# Nanobody replacements against a Rhodocyclales ATPase

The target is an ATPase from Rhodocyclales: MSRHSKATSSHPVRHDRLIQEHRHDPYAERAKPAEPAACPDCGAVFHGGRWRQGTAAADAHARVCPACKRVRDKFPAGVVMIGGEFGAAEKDEYLRLIEHEANAEGGEHAIERIMDIDEEDGTLVVTTTGVHLARRIGEALQHAHRGLLEFKYSDSECFVRVYFWH

The starting nanobody, numbered sequentially along its chain: QVQLVESGGGLVQSGDSLRLSCTASGRTFGIYVMGWYRQAPGKRRELVADIILRRYLNYADSVKGRFTISRDNTKDTVYLQMNSLKPEDTAVYYCNAEGPTRALDYWGKGTQVTVSS

The predicted pose of the binder on its target:
């Protein structure tokens, strides 16, 4: 049960806790903004019922997007913690993978972005405005490198902790 | 290998405050998250609050605005300030600490908090 999340190794696919079963996202919009709308902080536009990258119409209403609300509040939806024994070459590779995933996600989901990349006590810490990007980063690290990948979710916030231990 | 010791529980009246503390000892390097869960009789254990490193706070909806979690400069001690306590807050409160793997997931023995009406 607690084993196997890697393709061919012994890591578990999931934690003992149920994934995302009863999540509450305090930044989820309860009423969708009137279209056209644009985020004054990042320039994302609300079009077709969702936030996208694009150019706002001249008459677009200002509405702070969920991602920028999290940035303003310093409340990430995802925290990726990369620890263990890794050298400078692995660190550089991790950073390239992280940027790659963020660029790919940002093209499709304007509200899924990196908030910060920092290092504390030898651990790389990546914060994201969305759960999906944090998960993508963890999965990309596991596919490219040998390590232990674990996800832990919080019931009180739409929030994931992603551990990758090299 | 890591031991968590809670303190600060007790019997109080509705509207009172309590402060819980939890200190980790042993091999504490690599503990990234500390926090509090609670379990009332007949109920599942639920997250109350946690703090990642010293910066990223997370609270259950039922305690937002009333409870505050904090962590000391050494990262080995976590506090839960519980204000405006209600009978519904009655539970055993457990300290939890976790790191990047399942082997680094530790629990205290718990401290009883009882709030009388």
């Amino acid at each position: 049960m607690s084993r196997h999340s890697k393709a061919t190794s012994s890591h578990p696919v999931r934690h003992d806790r149920l994934i995302q079963e009863h999540r509450h996202d305090p930044y989820a919009e309860r009423a969708k903004p009137a279209e056209p709308a644009a985020c004054p902080d990042c320039g994302a536009v609300f079009h077709g019922g969702r936030w996208r990258q694009g150019t706002a119409a001249a008459d677009a209403h200002a509405r702070v997007c969920p991602a920028c609300k999290r940035v303003r509040d310093k409340f990430p939806a995802g925290v990726v913690m990369i620890g263990g024994e890794f050298g400078a070459a692995e660190k550089d590779e991790y950073l390239r993978l992280i940027e790659h995933e963020a660029n790919a996600e940002g093209g499709e989901h304007a509200i899924e972005r990196i908030m910060d990349i920092d290092e504390e006590d030898g651990t790389l810490v990546v914060t994201t405005t969305g759960v999906h990007l944090a998960r993508r980063i963890g999965e990309a690290l596991q596919h490219a490198h040998r390590g232990l990948l674990e996800f832990k979710y919080s019931d009180s916030e739409c929030f994931v902790r992603v551990y990758f231990w090299h | 290998q890591v031991q968590l010791v809670e303190s600060g529980g007790g019997l109080v009246q509705s509207g009172d405050s309590l402060r819980l503390s939890c200190t980790a000892s042993g091999r504490t390097f690599g503990i990234y998250v500390m926090g509090w869960y609670r379990q009332a009789p007949g109920k599942r254990r639920e997250l109350v609050a946690d703090i990642i490193l010293r910066r990223y706070l997370n609270y259950a909806d039922s305690v937002k605005g009333r409870f505050t979690i904090s962590r000391d400069n050494t990262k080995d001690t976590v506090y839960l300030q519980m204000n405006s306590l209600k009978p519904e807050d009655t539970a055993v409160y457990y300290c939890n600490a976790e790191g990047p793997t399942r082997a680094l997931d530790y629990w205290g023995k718990g401290t009883q908090v009882t709030v009388s009406s």

All structures and binding effects described here, however plausible, are computed predictions rather than measurements.

## CDR1 and CDR3 on the target's strands

Step 1 makes Y32I+P100N, and the design ranks higher. In CDR1, Y32 lies against target M81, T123 and Y163 and hydrogen-bonds to T123; I32 rests on M81, E120 and T123. In CDR3, P100 leans on target Y163 and W165, whereas N100 hydrogen-bonds to the backbone of target G84 and D121. The whole pose shifts, bringing binder L53 onto target V125, so neither replacement can be credited alone. Both enter the parent sequence.

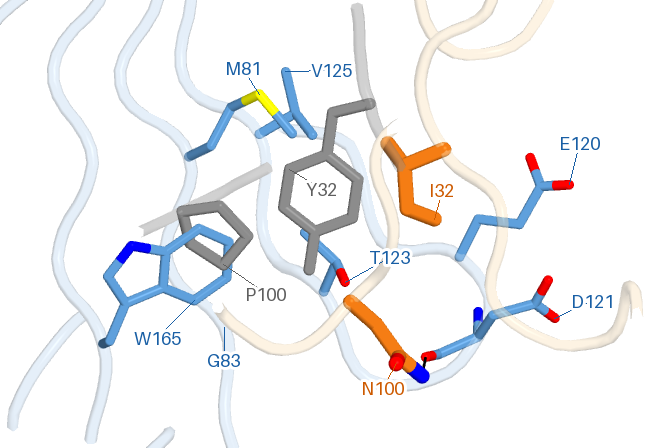
Y32I+P100N near target M81, D121, T123 and W165, with old side chains gray, new ones orange and target residues blue. In every panel, a dashed line is a polar contact in that particular model; the text goes by what most predictions agree on, which may be fewer bonds.

In step 2, I32R ranks far lower than the parent sequence. I32 fits against target M81, E120 and T123, but with arginine the nanobody cannot be placed reliably. Although E120 offers an opposite charge, a long, charged side chain probably suits the spot beside M81 poorly. I32 stays.

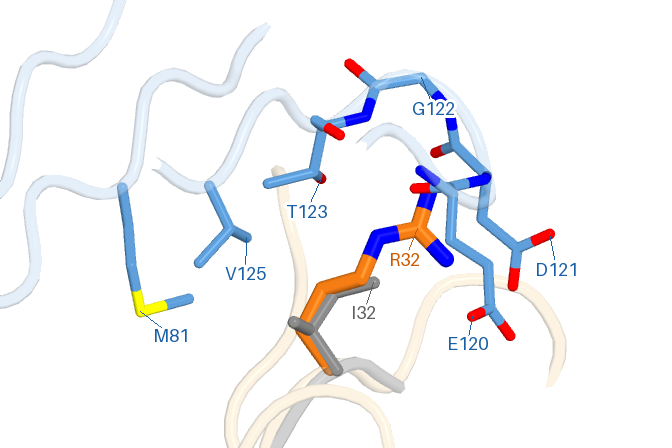
I32R, overlaid on the earlier pose, beside target M81, E120 and T123.

## CDR2 and the target's aromatic residues

Step 3 tries Y56N in CDR2 and ranks far lower. The tyrosine ring covers target P76 and T127 while the residue hydrogen-bonds to D116 and D118. The asparagine variant yields no dependable complex. Its amide can still donate hydrogen bonds, but it likely lacks the reach and broad surface of the ring. The replacement is dropped.

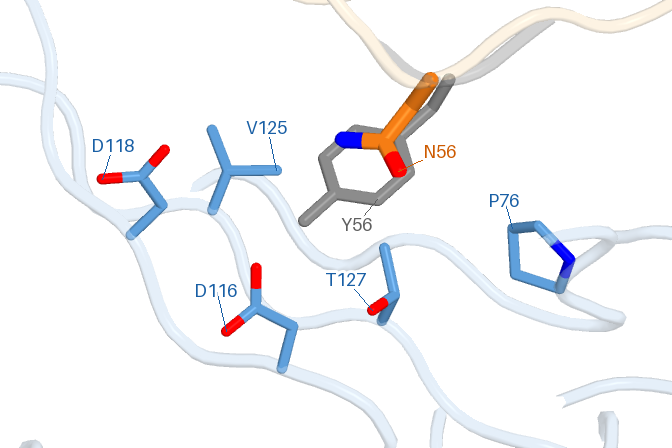
Y56N with target P76, D116, D118 and T127.

N58R+R102P, step 4, ranks higher and becomes the parent sequence. N58 touches target F159; the longer R58 also reaches F75, despite lying near the like charge of target R161. In CDR3, P102 gives up the arginine's salt bridge to target E150 and its contact with L148, settling against E150, Y163 and W165. Binder L57 also gains a backbone hydrogen bond with target K74. Broader contact with aromatic rings may outweigh the electrostatic costs, though each replacement's share is unknown.

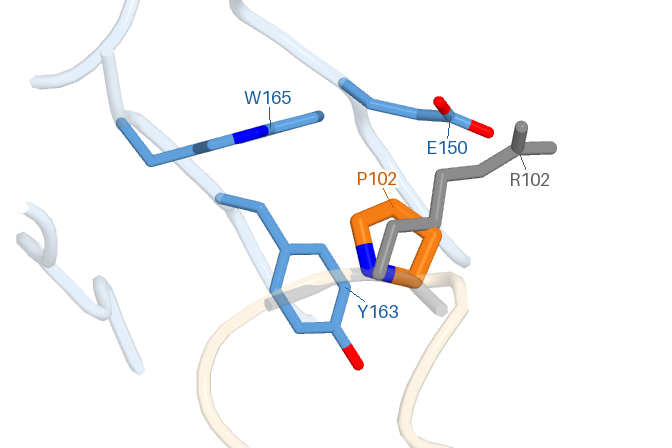
R102P near target E150, Y163 and W165, with the old binder overlaid on the new pose.

## Around target K152 and R161

Step 5 introduces F29S+E98Q, which ranks lower. In CDR1, F29 rests on target D121, which serine hardly reaches. In CDR3, E98 forms salt bridges with target K152 and R161 and a hydrogen bond with Y163; neutral Q98 holds only R161, through packing and a hydrogen bond. Either lost charge pairing or lost ring contact could explain the drop, and neither replacement is kept.

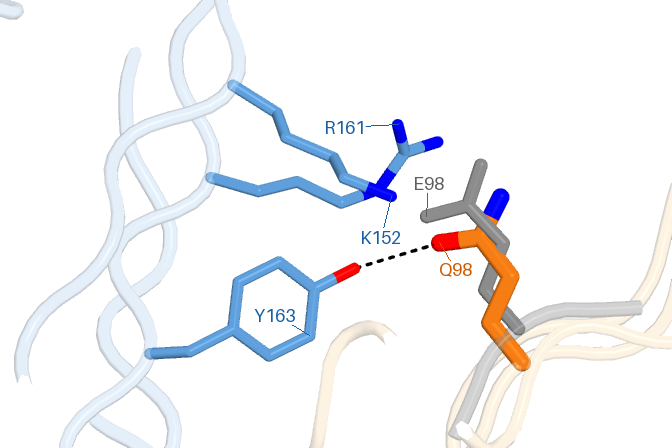
E98Q facing target K152, R161 and Y163.

With D50P+D105L in step 6, the design ranks lower. Binder D50 pairs with target R161, and binder D105 with target K152. P50 makes no lasting contact, L105 only grazes K152, and binder Y56 comes away from target K74, P76 and M115. This basic patch seems to prefer acidic partners, although proline may also distort the strand leading into CDR2. Both aspartates remain.

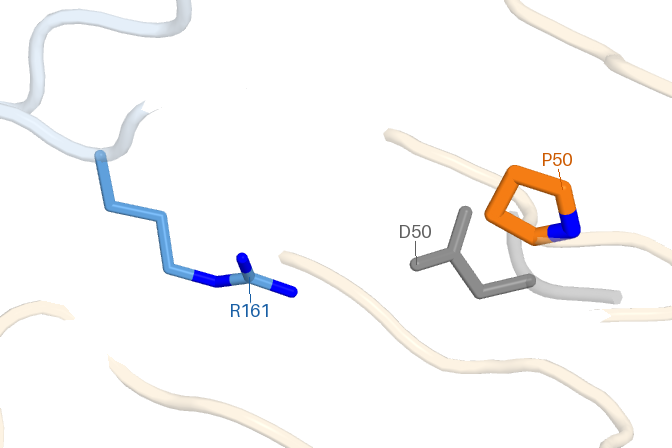
D50P opposite target R161.

## CDR1 and CDR3 near target M81 and Y163

Step 7, I31E+P102N, ranks far lower and is discarded. Binder I31 only brushes target D121, while P102 sits against target E150, Y163 and W165. The variant has no trustworthy pose to inspect. Glutamate may be repelled by target E120 and D121, and asparagine may be too polar for the aromatic surface, but the two effects cannot be separated.

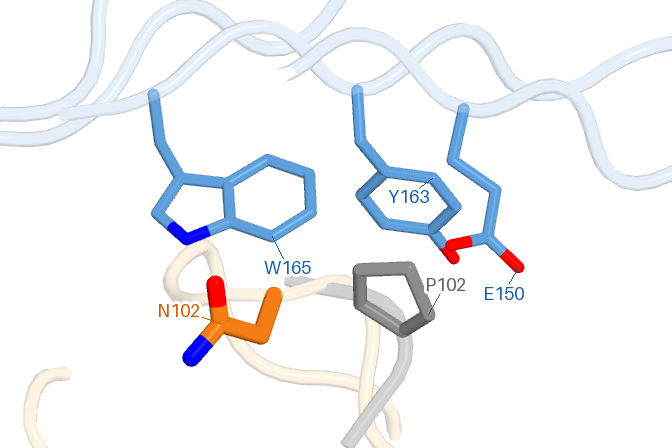
P102N, overlaid on the earlier pose, near target E150, Y163 and W165.

G99A adds a methyl group to CDR3 in step 8 and ranks lower. Glycine lightly touches target M81 and Y163, and alanine just skims Y163. Farther away, binder Y56 loses target M115, and binder L57 loses its backbone bond to target K74. The local contacts explain little; the loop may need a conformation that glycine adopts more easily. G99 is retained.

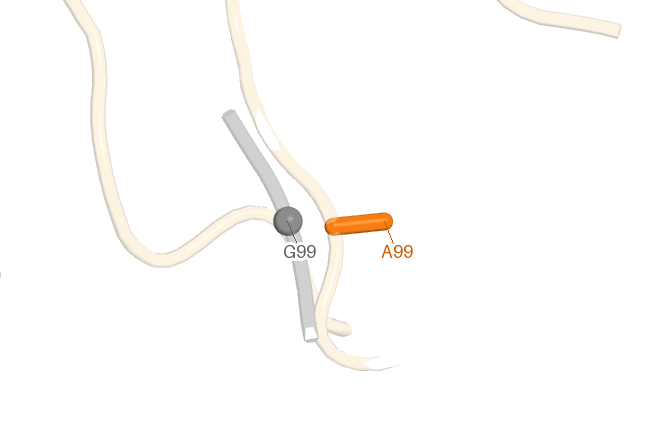
G99A in the binder's CDR3.

The ranking is lower for I32N in step 9. Isoleucine contacts target M81, E120 and T123, while asparagine keeps only M81. The two side chains are similar in size, which suggests that a branched, nonpolar surface is what suits this site. The parent sequence keeps I32.

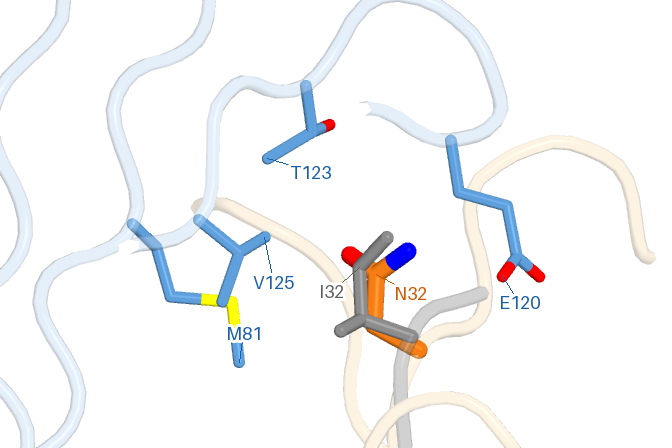
I32N beside target M81, E120, T123 and V125.

Step 10 makes the neighboring replacement V33I, which ranks higher and is carried forward. Valine has only marginal contact with target M81 and R161, and isoleucine is similarly marginal against V79 and R161. Binder D50 loses its salt bridge to target R161, and binder E98 its hydrogen bond to target Y163. These contacts do not account for the gain.

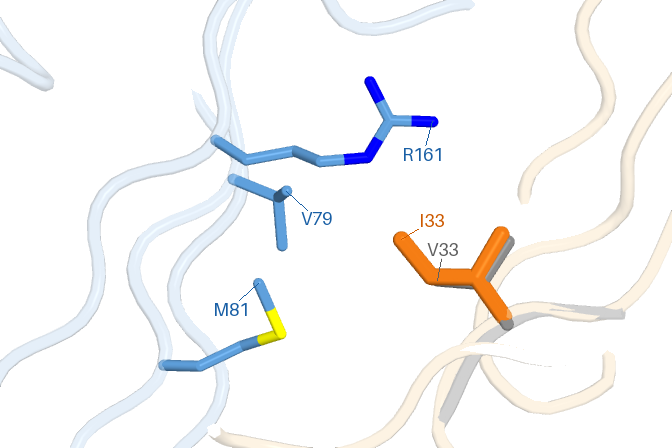
V33I near target V79, M81 and R161.

## CDR2 between the acidic strand and target F159

L53H, in step 11, ranks about the same as the parent sequence. Leucine lies across target D118, E120 and V125. Histidine preserves those contacts and adds hydrogen bonds to both acids, which may only repay the cost of taking polar groups out of water. L53 stays.

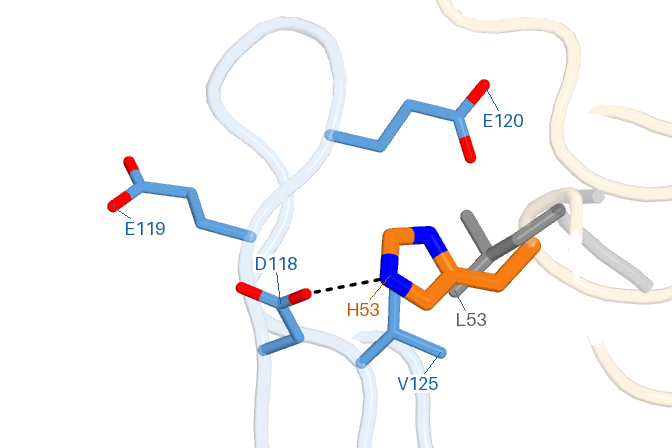
L53H against target D118, E120 and V125.

Step 12 tests Y59S, and the ranking is essentially unchanged. Tyrosine and serine both make only glancing contact with target F75, so this CDR2 ring appears to add little to predicted binding. The replacement is not adopted.

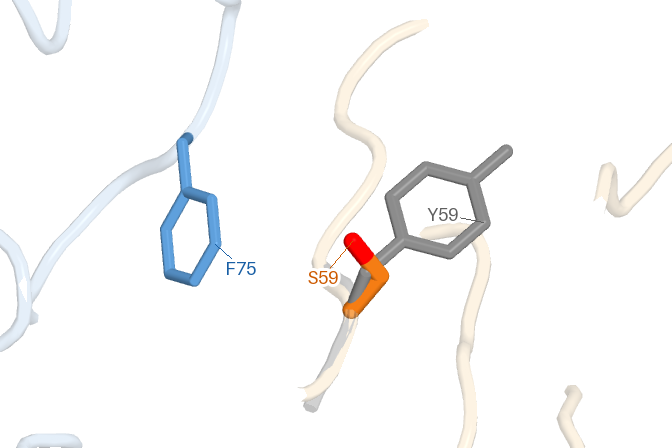
Y59S next to target F75.

In step 13, I32Y+I52L ranks far lower. The restored Y32 hydrogen-bonds to target T123 and the E120 backbone but lacks the isoleucine's contact with V125. Binder position 52 trades target F159 for V79. Binder G30, L53 and Y56 lose contacts with target D121, D118 and M115, respectively. Altered shape at either position may unseat the neighboring residues, at a cost the new hydrogen bonds do not cover. Both isoleucines stay.

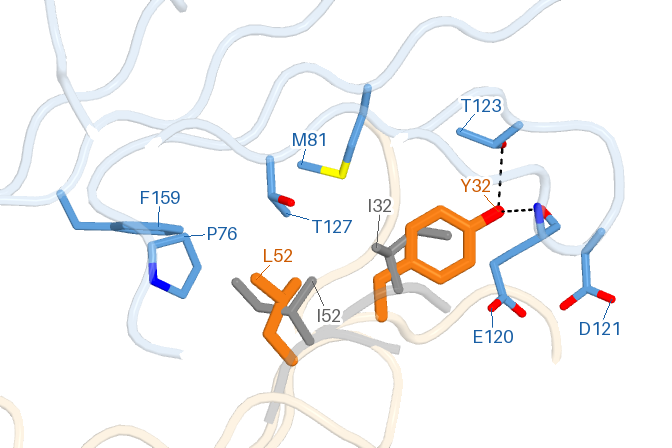
I32Y+I52L with target M81, E120, T123 and F159.

Step 14 combines I52R+D105T and also ranks far lower. In the parent sequence, I52 touches target F159 and D105 pairs with target K152; the variant finds no convincing placement. Arginine would bring positive charge into a nonpolar spot near target R161, and threonine cannot form the salt bridge. Either could be responsible, and the pair is set aside.

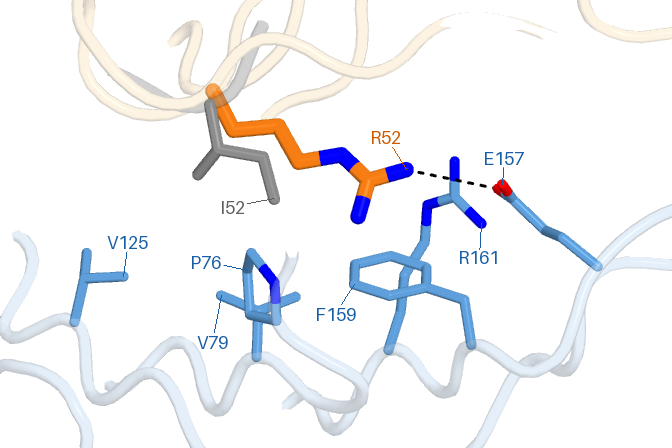
I52R near target V79, F159 and R161.

## The flanks at target W165 and P76

T101I leaves the ranking roughly level in step 15. Both side chains rest on target W165, so exchanging a hydroxyl for more hydrocarbon brings this CDR3 position no new partner. The contact seems tolerant of either chemistry, and T101 remains.

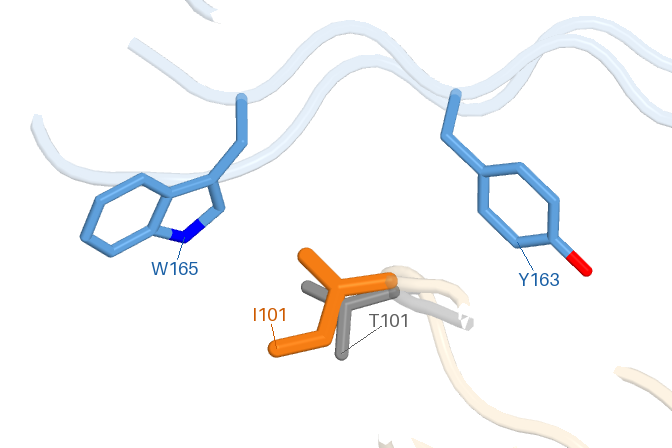
T101I beside target Y163 and W165.

Step 16 brings Y56W, which ranks higher. Tryptophan keeps the tyrosine's contacts with target K74, P76, M115 and T127, lies against D116, and hydrogen-bonds to D118 instead of D116. Binder D50 regains its salt bridge to target R161, and binder R55 and K75 settle onto target D116 and E120, although binder I32 leaves E120. A larger ring that still donates a hydrogen bond plausibly suits this mixed nonpolar and acidic surface, consistent with the steep fall for asparagine. W56 joins the parent sequence.

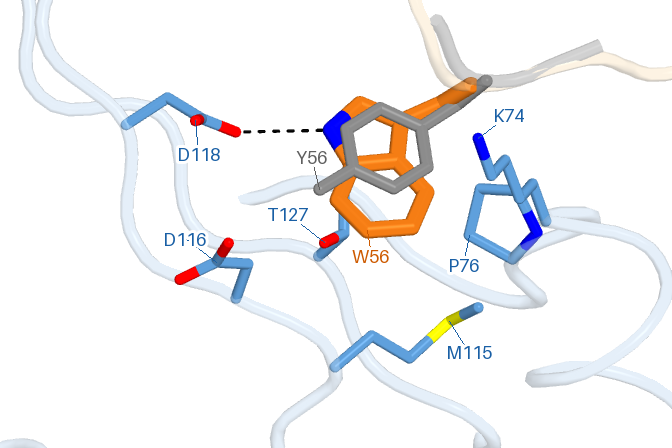
Y56W among target K74, P76, M115, D116, D118 and T127.

P102M ranks about even in step 17. Proline contacts target E150 and Y163, and methionine keeps both while extending to K152. The added contact may be offset by the cost of ordering a flexible side chain. P102 is kept.

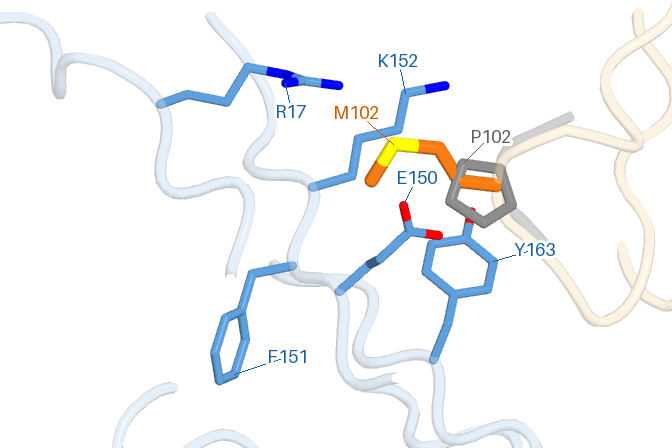
P102M with target E150, K152 and Y163.

Step 18, N100L+T101M, ranks far lower and is not carried forward. N100 sits against target T123 and W165 and hydrogen-bonds to T123. Leucine loses that bond while adding contact with target M81 and Y163; M101, like threonine, touches target W165. Across the interface, binder W56 loses its hydrogen bond to target D118, and binder R55 and K75 lose their recently gained packing. Since position 101 tolerates isoleucine, N100L is the likelier cause, but it is not tested alone.

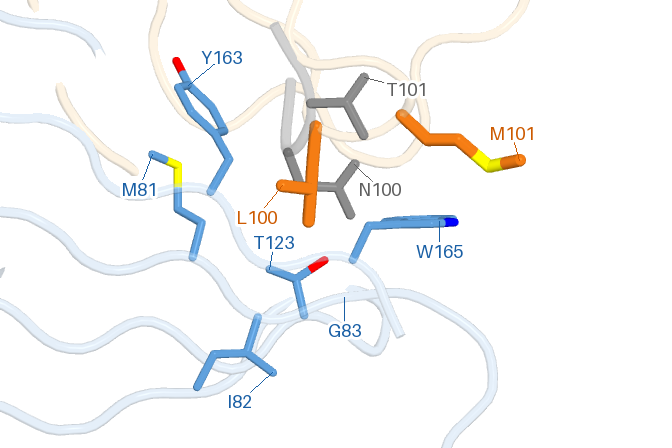
N100L+T101M near target M81, T123, Y163 and W165.

## The whole interface

The best design is the one from step 16, which carries Y32I+V33I+Y56W+N58R+P100N+R102P and ranks far higher than the start, with a confidently predicted interface.

Its sequence is: QVQLVESGGGLVQSGDSLRLSCTASGRTFGIIIMGWYRQAPGKRRELVADIILRRWLRYADSVKGRFTISRDNTKDTVYLQMNSLKPEDTAVYYCNAEGNTPALDYWGKGTQVTVSS

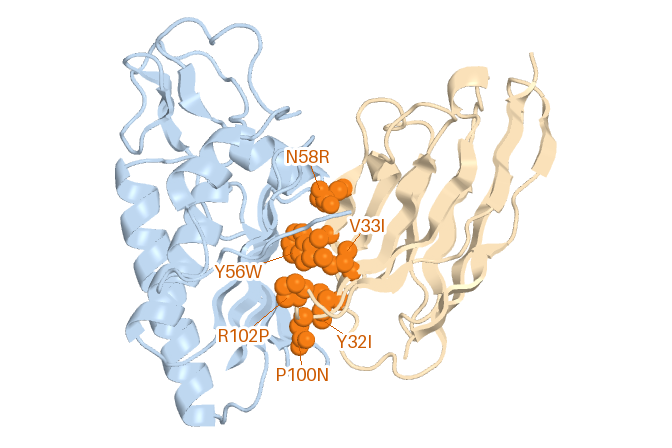
The final complex, with the target pale blue, the binder pale orange and side chains that differ from the start as orange spheres.

The predictions favor a large aromatic hydrogen-bond donor at binder position 56, spanning target P76, M115 and T127 and reaching D118. In CDR1 they favor a branched, nonpolar residue at 32 against target M81, T123 and V125, along with isoleucine at 33 for reasons that remain unclear. CDR3 fares better with glycine than alanine at 99.

Evidence from paired replacements is less direct. It supports binder I52 on target V79 and F159, binder R58 on target F75 and F159, a small polar residue at 100 bonding to target T123, and proline at 102 against target Y163, where methionine does about as well. Complementary charges surround these contacts in the model: binder D50, E98 and D105 meet target R161 or K152, while binder R55 and K75 meet the target's acids from D116 to D121.

Binder positions 53, 59 and 101 tolerate the single replacements tried. The predictions argue against arginine or asparagine at 32, a small polar residue at 56 and, less certainly, changing I52 or removing the acids that face the basic patch. Extra hydrogen bonds or nonpolar contacts at one site are not expected to strengthen binding when they disturb the fit of the other loops.